Side-chain replacements in a nanobody against a BolA family protein

The target is a BolA protein family transcriptional regulator from Burkholderiales, possibly one domain of it: MNTLAITAPNMEQRLREKLTPTALQVLDESHAHDGHAGANGTGFGTHFRVRIASPMFTGLPRVRQHRLVYDALQEFIDRGAHAIAIEIL

The starting binder is a nanobody, numbered sequentially along its chain: EVQLQESGGGLVQAGGSLRLSCAASGRTSSIATMGWFRQAPGKEREFVAEILSKPGFMYYADSVKGRFTISRDNAKNTVYLQMNSLKPEDTAVYYCAASEEIFSEMKYWGQGTQVTVSS

A model of the two together, with the target as the first chain:
């Protein structure tokens, strides 16, 4: 199994597969943090922002919606994504 | 048991900034998540932002996106809320909250700190 690259396009693909979003934007904000602890020089992003709406959120309390996004991105988190900001639309 | 103490509230002009702090004490090693909620007069308490202890996963309410940033200093068991571009609508009592379990209702609450944004 190959190592998953921590990039905005890969995160977008995973979120589309898992959550069937009606709106989705993943921003790589690593350049805003290049002089900070998150910048690591590997070519992988360190700081991301996810804006997402999904029919799977309908009727769920906030904590359940948060869990769905977390679970969908679990492999990126496990591989060392430093900071992921989630905005549920 | 976990105790939370907020600080940093106050009066600020619209367009201004404030940084809230929340220091945790007690059994802090059991904290899995910390966050901020707020309650304006006559309104229900609402979610503002949350940060998981591990990994660095942050959540923001739509009403504060792009203006507020949550961060954590693990060495000090302190969570911060940087509030920029403040609006009169941000006027509220801000509460720090924490839980031992992620994705659960918050278990521990601070007493709150008042933020007043004047036009």
């Amino acid at each position: 199994m190959n190592t998953l690259a921590i990039t905005a396009p890969n995160m977008e693909q995973r979120l589309r597969e898992k959550l069937t979003p009606t709106a989705l934007q993943v921003l790589d904000e690593s350049h805003a943090h290049d002089g900070h602890a998150g910048a690591n020089g590997t070519g992988f992003g360190t700081h991301f922002r996810v804006r997402i709406a999904s029919p799977m959120f309908t009727g769920l309390p906030r904590v359940r919606q948060h869990r769905l996004v977390y679970d969908a991105l679990q492999e990126f988190i496990d591989r060392g994504a430093h900071a992921i900001a989630i905005e549920i639309l | 048991e976990v105790q939370l103490q907020e600080s940093g509230g106050g009066l600020v002009q619209a367009g201004g900034s404030l940084r809230l702090s929340c220091a945790a004490s007690g059994r802090t090693s059991s904290i899995a998540t910390m966050g901020w909620f707020r309650q304006a007069p006559g309104k229900e308490r609402e979610f503002v932002a949350e940060i998981l202890s591990k990994p660095g996963f942050m959540y923001y309410a739509d009403s504060v996106k792009g203006r507020f940033t949550i961060s954590r200093d693990n060495a000090k068991n302190t969570v911060y809320l940087q509030m920029n571009s403040l609006k009169p609508e941000d006027t509220a009592v801000y509460y720090c909250a924490a839980s031992e379990e992620i994705f659960s209702e918050m278990k521990y609450w601070g007493q709150g700190t008042q933020v007043t944004v004047s036009s």

All structures and effects here come from comparing computed predictions, not from measurements.

1. Problem: The binder's Tyr59, in CDR2, hydrogen-bonds to the backbone of target His66 and rests against His66 and Ile86. Its Phe103, in CDR3, lies on target His66, Arg67 and Tyr70. What happens to binding with Tyr59Leu and Phe103Met? Solution: Predicted binding drops sharply, and no reliable complex emerges. Leucine cannot make the side-chain hydrogen bond and both rings are gone, but the two effects cannot be separated.

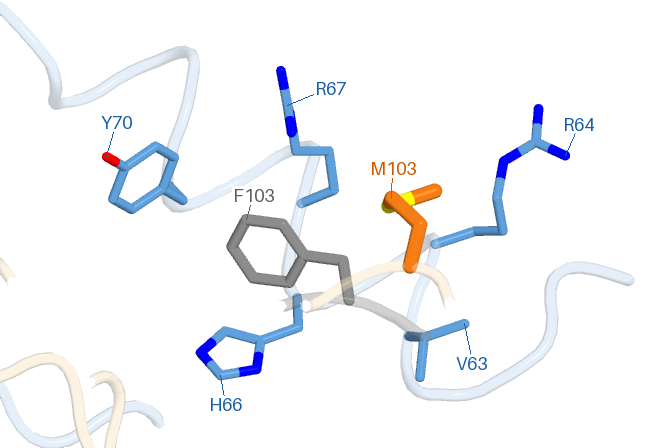
Phe103Met is shown near target His66, Arg67 and Tyr70, with the old side chain gray, the new one orange and target residues blue. Throughout, dashed lines are the polar contacts of just the one model drawn; a bond that most other predictions lack is treated as absent in the text.

2. Problem: The binder's Ser104, in CDR3, only grazes target Val63. Does Ser104Glu affect binding? Solution: It seems to: predicted binding improves, and this mutant becomes the running best. Glu104 also just brushes Val63, while binder Pro55 gains a contact with target His82. A negative charge may suit a helix bearing the target's Arg62 and Arg67, though the contacts at position 104 do not explain the gain.

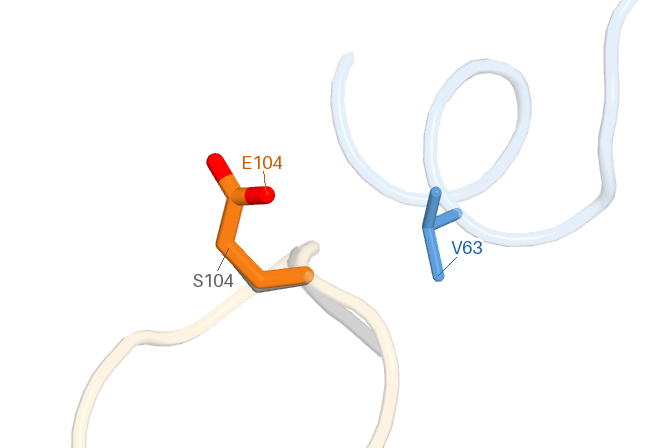
Ser104Glu is shown beside target Val63.

3. Problem: Binder Tyr59 and Phe103 both touch target His66, with Tyr59 also reaching Ile86 and Phe103 reaching Arg67 and Tyr70. How does a mutant with Tyr59Ala and Phe103Leu compare with the running best? Solution: Its predicted affinity falls far short, and its placement is uncertain. Alanine removes a ring and a hydrogen bond, and leucine offers no flat face to the helix; either could matter.

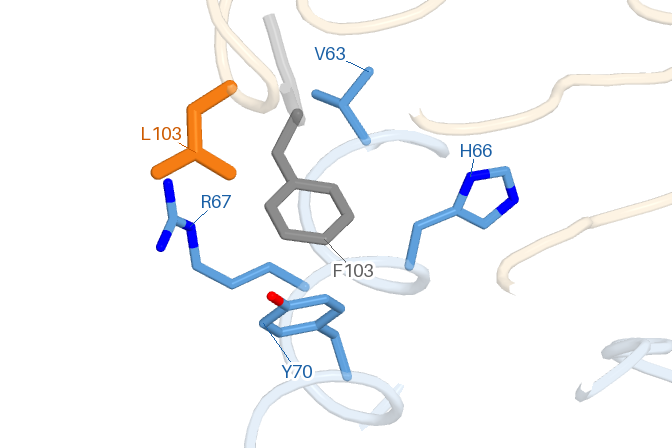
Phe103Leu is overlaid on the earlier pose near target His66, Arg67 and Tyr70.

4. Problem: Binder Tyr59 spans the target's helical His66 and strand residue Ile86. What does Tyr59Asp alone do to binding? Solution: Modelled binding decreases greatly, leaving no trustworthy pose. Aspartate is probably too short to bridge the two, and its charge is a poor partner for isoleucine. Tyr59 thus appears important in its own right.

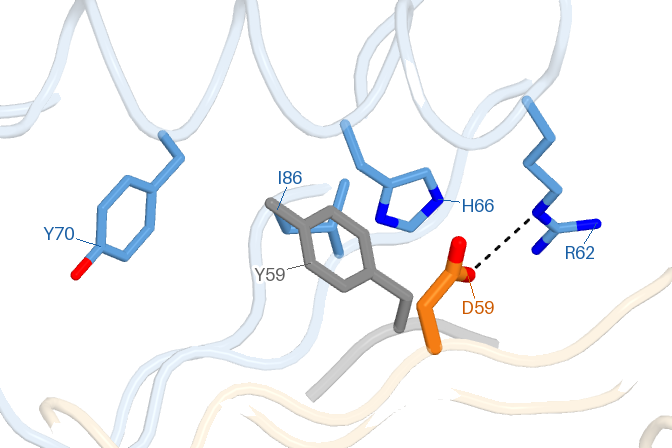
Tyr59Asp is shown among target Arg62, His66, Tyr70 and Ile86.

5. Problem: The binder's Gly56, in CDR2, forms backbone hydrogen bonds with target His82 and Ile84, and its Phe103 covers target His66, Arg67 and Tyr70. Do Gly56Leu and Phe103Met affect binding? Solution: They seem to: predicted binding weakens. Met103 keeps all three partners, and Leu56 touches Ala83 and holds the Ile84 bond but loses the one to His82. Binder Ile102 now meets target Tyr70, and binder Glu105 forms a salt bridge with target Arg62. However, binder Pro55, Met58 and Tyr60 lose their respective contacts with target His82, Ala83 and Ala85. This suggests a loosened fit along the target strand, though neither replacement is isolated.

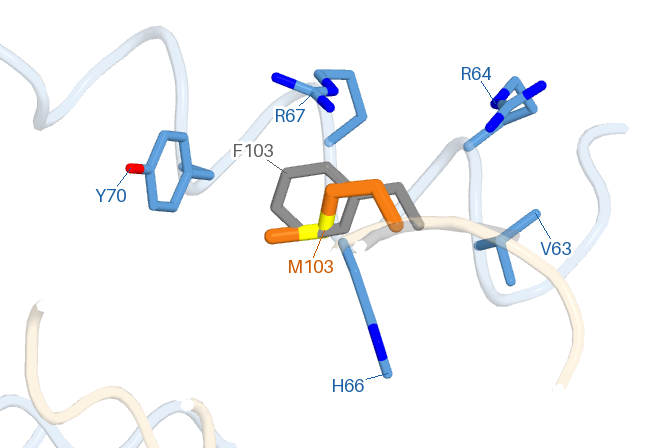
Phe103Met is shown with target Val63, His66, Arg67 and Tyr70.

6. Problem: Binder Phe103 sits against the target helix at His66, Arg67 and Tyr70. How does Phe103Ser compare with the running best? Solution: It is predicted to bind far less well, with no dependable docked structure. A small polar side chain probably leaves bare the surface that the ring covers.

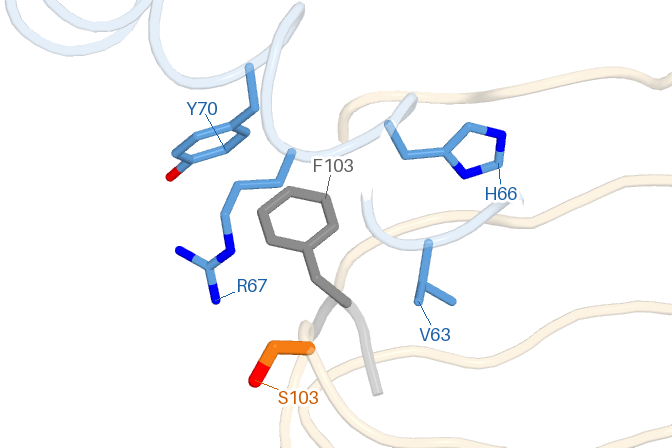
Phe103Ser is overlaid on the earlier pose near target His66, Arg67 and Tyr70.

7. Problem: The binder's Pro55, in CDR2, touches His82 in a target loop. What becomes of binding with Pro55Met? Solution: Expected binding falls steeply, and the binder finds no convincing position. Proline restricts its own backbone, so it may hold CDR2 in shape for pairing with the target strand in a way that flexible methionine cannot.

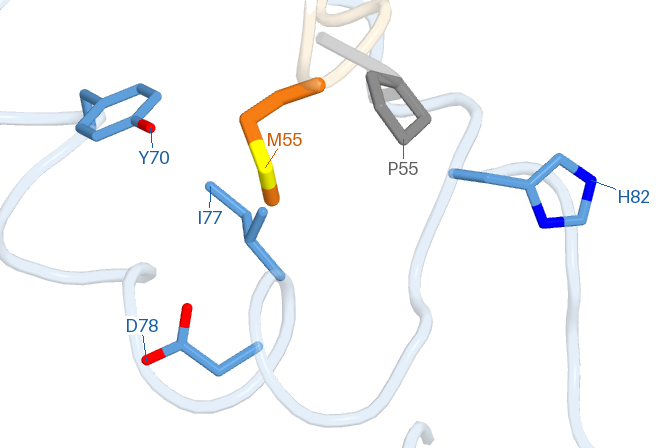
Pro55Met is overlaid on the earlier pose near target Tyr70, Ile77 and His82.

8. Problem: The binder's Phe57, in CDR2, nestles among target Val69, Tyr70, Leu73, Ile77, Ile84 and Ile86. Does Phe57His change binding? Solution: It appears to: predicted binding is much weaker, and the complex is uncertain. Histidine keeps a ring but brings polar nitrogens, which are likely costly to bury in this oily pocket between helix and strand.

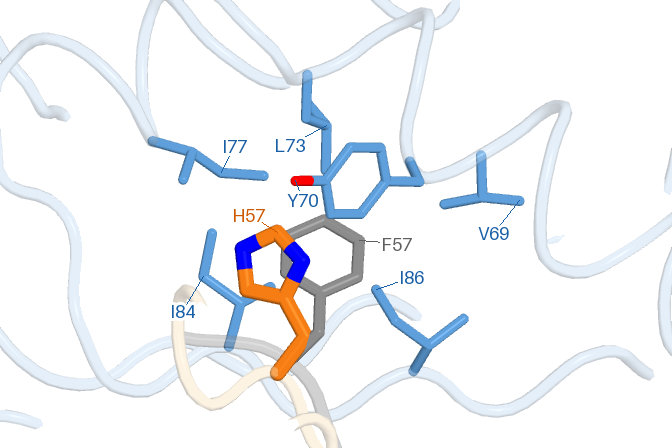
Phe57His is overlaid on the earlier pose among target Val69, Tyr70, Leu73, Ile77, Ile84 and Ile86.

9. Problem: Binder Glu104 makes only glancing contact with target Val63. How does Glu104Pro measure up to the running best? Solution: Its computed affinity is far lower, with no reliable pose. So slight a contact does not explain the loss. Proline removes the charge and constrains the backbone, perhaps displacing the binder's neighbouring Phe103.

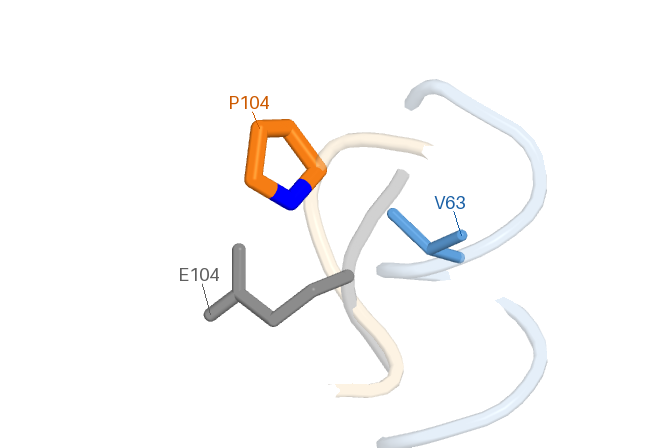
Glu104Pro is overlaid on the earlier pose beside target Val63.

10. Problem: Binder Gly56 bonds through its backbone to target His82 and Ile84, while binder Phe103 contacts target His66, Arg67 and Tyr70. What happens with Gly56Trp and Phe103Met? Solution: Predicted binding decreases greatly. Met103 retains those contacts, and Trp56 touches Ala83 and keeps the Ile84 bond, but both it and binder Pro55 lose His82. Mutant 5 also has Met103 and suffers less, so extra bulk at position 56 probably accounts for the difference.

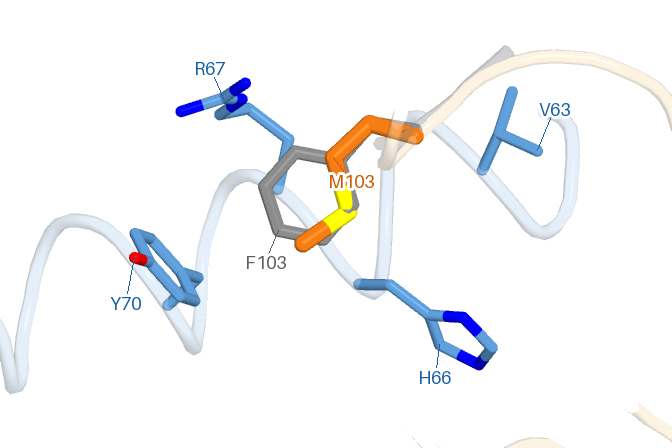
Phe103Met is shown against target Val63, His66, Arg67 and Tyr70.

11. Problem: Binder Phe57 occupies the target's hydrophobic pocket, and binder Phe103 lies over target His66, Arg67 and Tyr70. Do Phe57Asp and Phe103Ile alter binding? Solution: They seem to: modelled binding weakens severely, and no credible complex forms. Burying a charge among nonpolar residues should be costly, although the lost ring at 103 may contribute too.

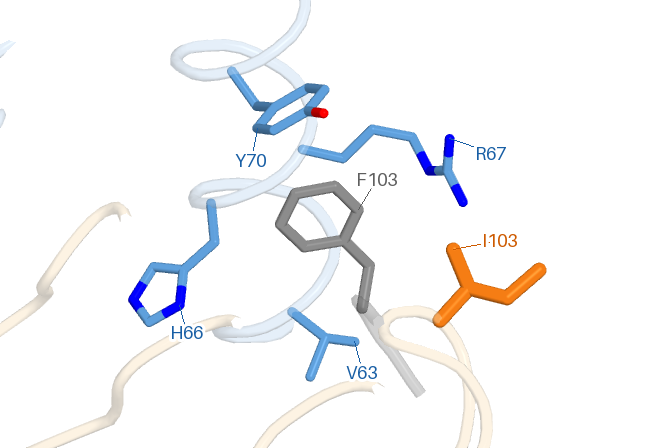
Phe103Ile is overlaid on the earlier pose near target His66, Arg67 and Tyr70.

12. Problem: Binder Phe57 reaches target Val69, Leu73 and Ile86 among others, and both it and binder Phe103 touch target Tyr70. How does a mutant with Phe57Tyr and Phe103Gln compare with the running best? Solution: It trails far behind in predicted affinity, without a settled pose. Both replacements add polar groups where nonpolar rings sit, and either could be responsible.

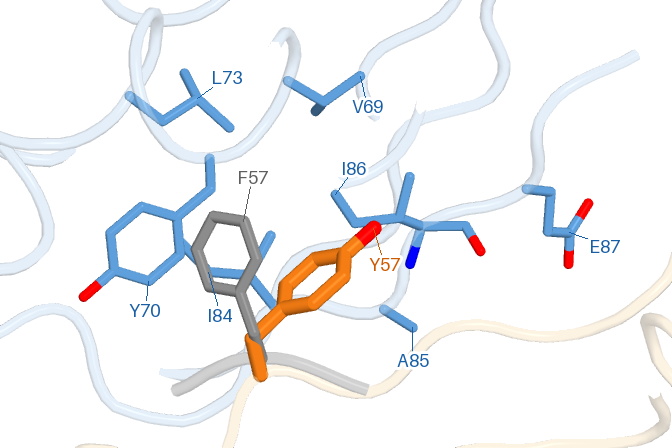
Phe57Tyr is overlaid on the earlier pose near target Val69, Tyr70, Leu73, Ile84 and Ile86.

13. Problem: The binder's Met58, in CDR2, rests on target Ala83 and Ala85 and makes backbone hydrogen bonds with Ile84 and Ile86. Binder Glu104 skims target Val63. What follows from Met58Ala and Glu104Tyr? Solution: Predicted binding plunges, and the docking is unreliable. Alanine could still make the backbone bonds but would cover less of the strand, while tyrosine trades a charge for bulk. Their shares are unknown.

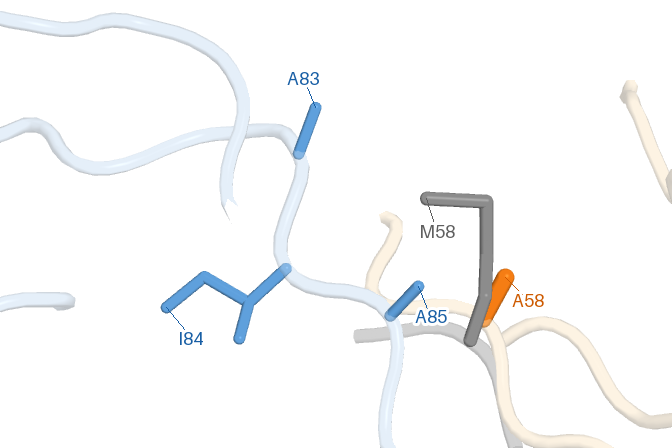
Met58Ala is overlaid on the earlier pose beside target Ala83, Ile84 and Ala85.

14. Problem: Binder Phe57 fills the pocket between the target's Tyr70 helix and Ile84 strand, and binder Phe103 leans on that helix. Do Phe57Trp and Phe103Gly affect binding? Solution: They appear to: computed binding is far weaker, with no believable pose. Tryptophan may overfill the pocket, and glycine leaves no side chain against the helix, so either might be the cause.

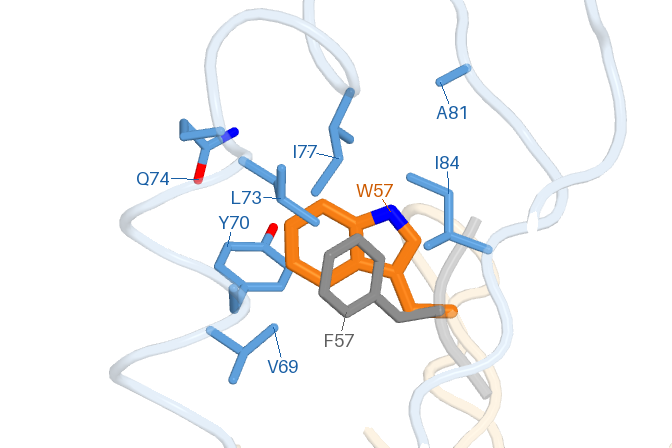
Phe57Trp is overlaid on the earlier pose near target Val69, Tyr70, Leu73, Ile77 and Ile84.

15. Problem: The binder's Ser53, in CDR2, has no consistent target contact, while its Phe57 touches target Val69, Tyr70, Leu73, Ile77, Ile84 and Ile86. How does a mutant with Ser53Thr and Phe57Ile compare with the running best? Solution: It comes out ahead in predicted affinity and becomes the running best, keeping Glu104. Thr53 has no regular partner either, Ile57 touches only Tyr70, Ile77 and Ile84, and binder Pro55 loses target His82. These reduced contacts do not explain the gain. Isoleucine keeps the site nonpolar, and both β-branched residues may steady CDR2, but neither can be credited alone.

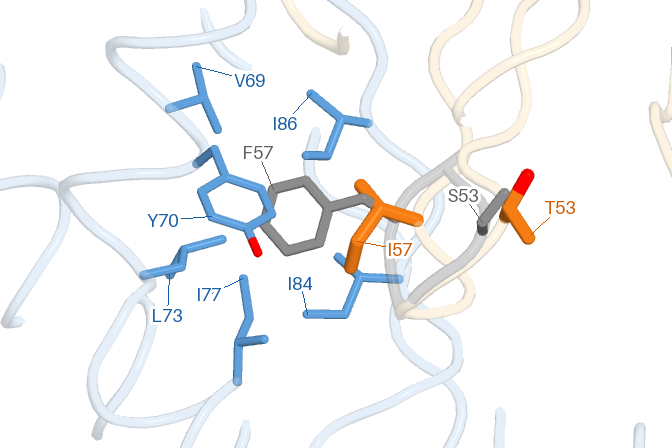
Phe57Ile and Ser53Thr are shown with target Val69, Tyr70, Leu73, Ile77, Ile84 and Ile86.

16. Problem: Binder Phe103 contacts target His66, Arg67 and Tyr70, and the binder's Glu105, also in CDR3, lightly touches target Arg62 and Val63. What happens with Phe103Tyr and Glu105Arg? Solution: Predicted binding decreases greatly, and no secure pose results. Arg105 may be repelled by Arg62, or the added hydroxyl at 103 may fit poorly; this mutant cannot distinguish them.

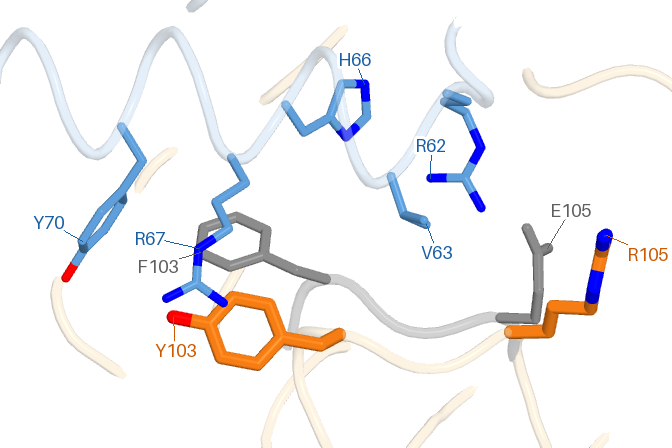
Phe103Tyr and Glu105Arg are overlaid on the earlier pose near target Arg62, Val63, His66, Arg67 and Tyr70.

17. Problem: Binder Pro55 lies against target Tyr70 and Ile77, and binder Phe103 against target His66, Arg67 and Tyr70. Do Pro55Arg and Phe103Val influence binding? Solution: They seem to: expected binding is much weaker, and the arrangement is uncertain. Arginine gives up proline's rigidity and brings charge to a nonpolar patch, while valine covers less of the helix. Both may contribute.

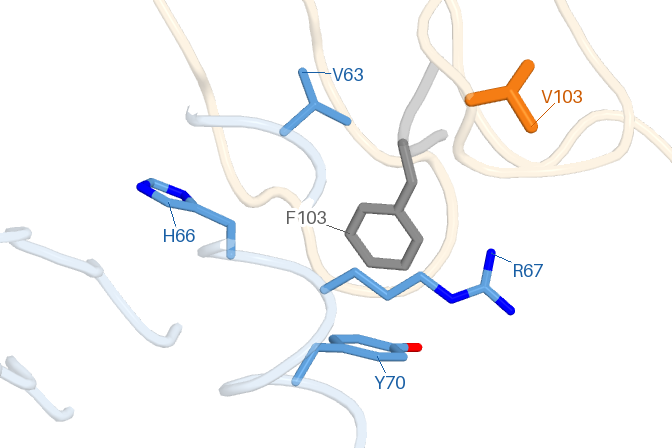
Phe103Val is shown near target Val63, His66, Arg67 and Tyr70.

The best design overall is mutant 15, which carries Ser53Thr, Phe57Ile and Ser104Glu and is predicted to bind far better than the starting nanobody, in a confidently modelled complex: EVQLQESGGGLVQAGGSLRLSCAASGRTSSIATMGWFRQAPGKEREFVAEILTKPGIMYYADSVKGRFTISRDNAKNTVYLQMNSLKPEDTAVYYCAASEEIFEEMKYWGQGTQVTVSS

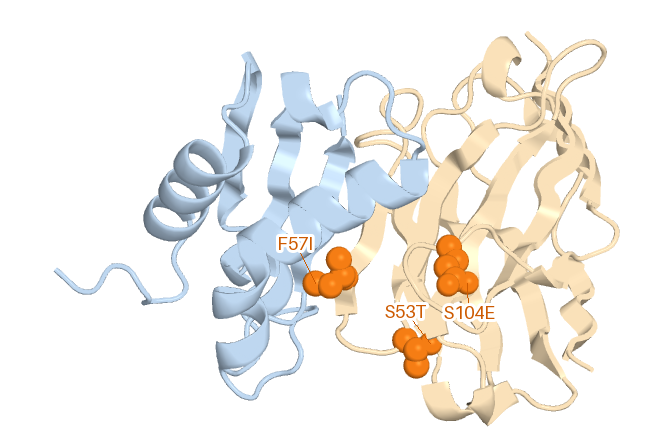
The whole final complex shows the target pale blue, the binder pale orange and the side chains that differ from the start as orange spheres.

The predictions favor a binder that grips the target's strand and neighbouring helix together. Along the strand, binder Gly56, Met58 and Tyr60 make backbone hydrogen bonds spanning target His82, Ile84 and Ile86, with Pro55 probably shaping the approach. Position 57 appears to need a nonpolar side chain of moderate size, here isoleucine alongside Thr53, against target Tyr70, Ile77 and Ile84.

On the helix, the predictions favor tyrosine at binder position 59 to bridge target His66 and Ile86, phenylalanine at 103 over target His66, Arg67 and Tyr70, and glutamate at 104. The binder's Glu50 forms a salt bridge with target Arg62, which binder Phe37 and Phe47 also contact, though these three are untested.

The predictions disfavor replacing binder Pro55 or Tyr59, bulk at 56, polar groups at 57, a small polar residue at 103 and proline at 104. Shortening Met58 and putting a positive charge at 105 also look risky, but that evidence comes only from paired replacements.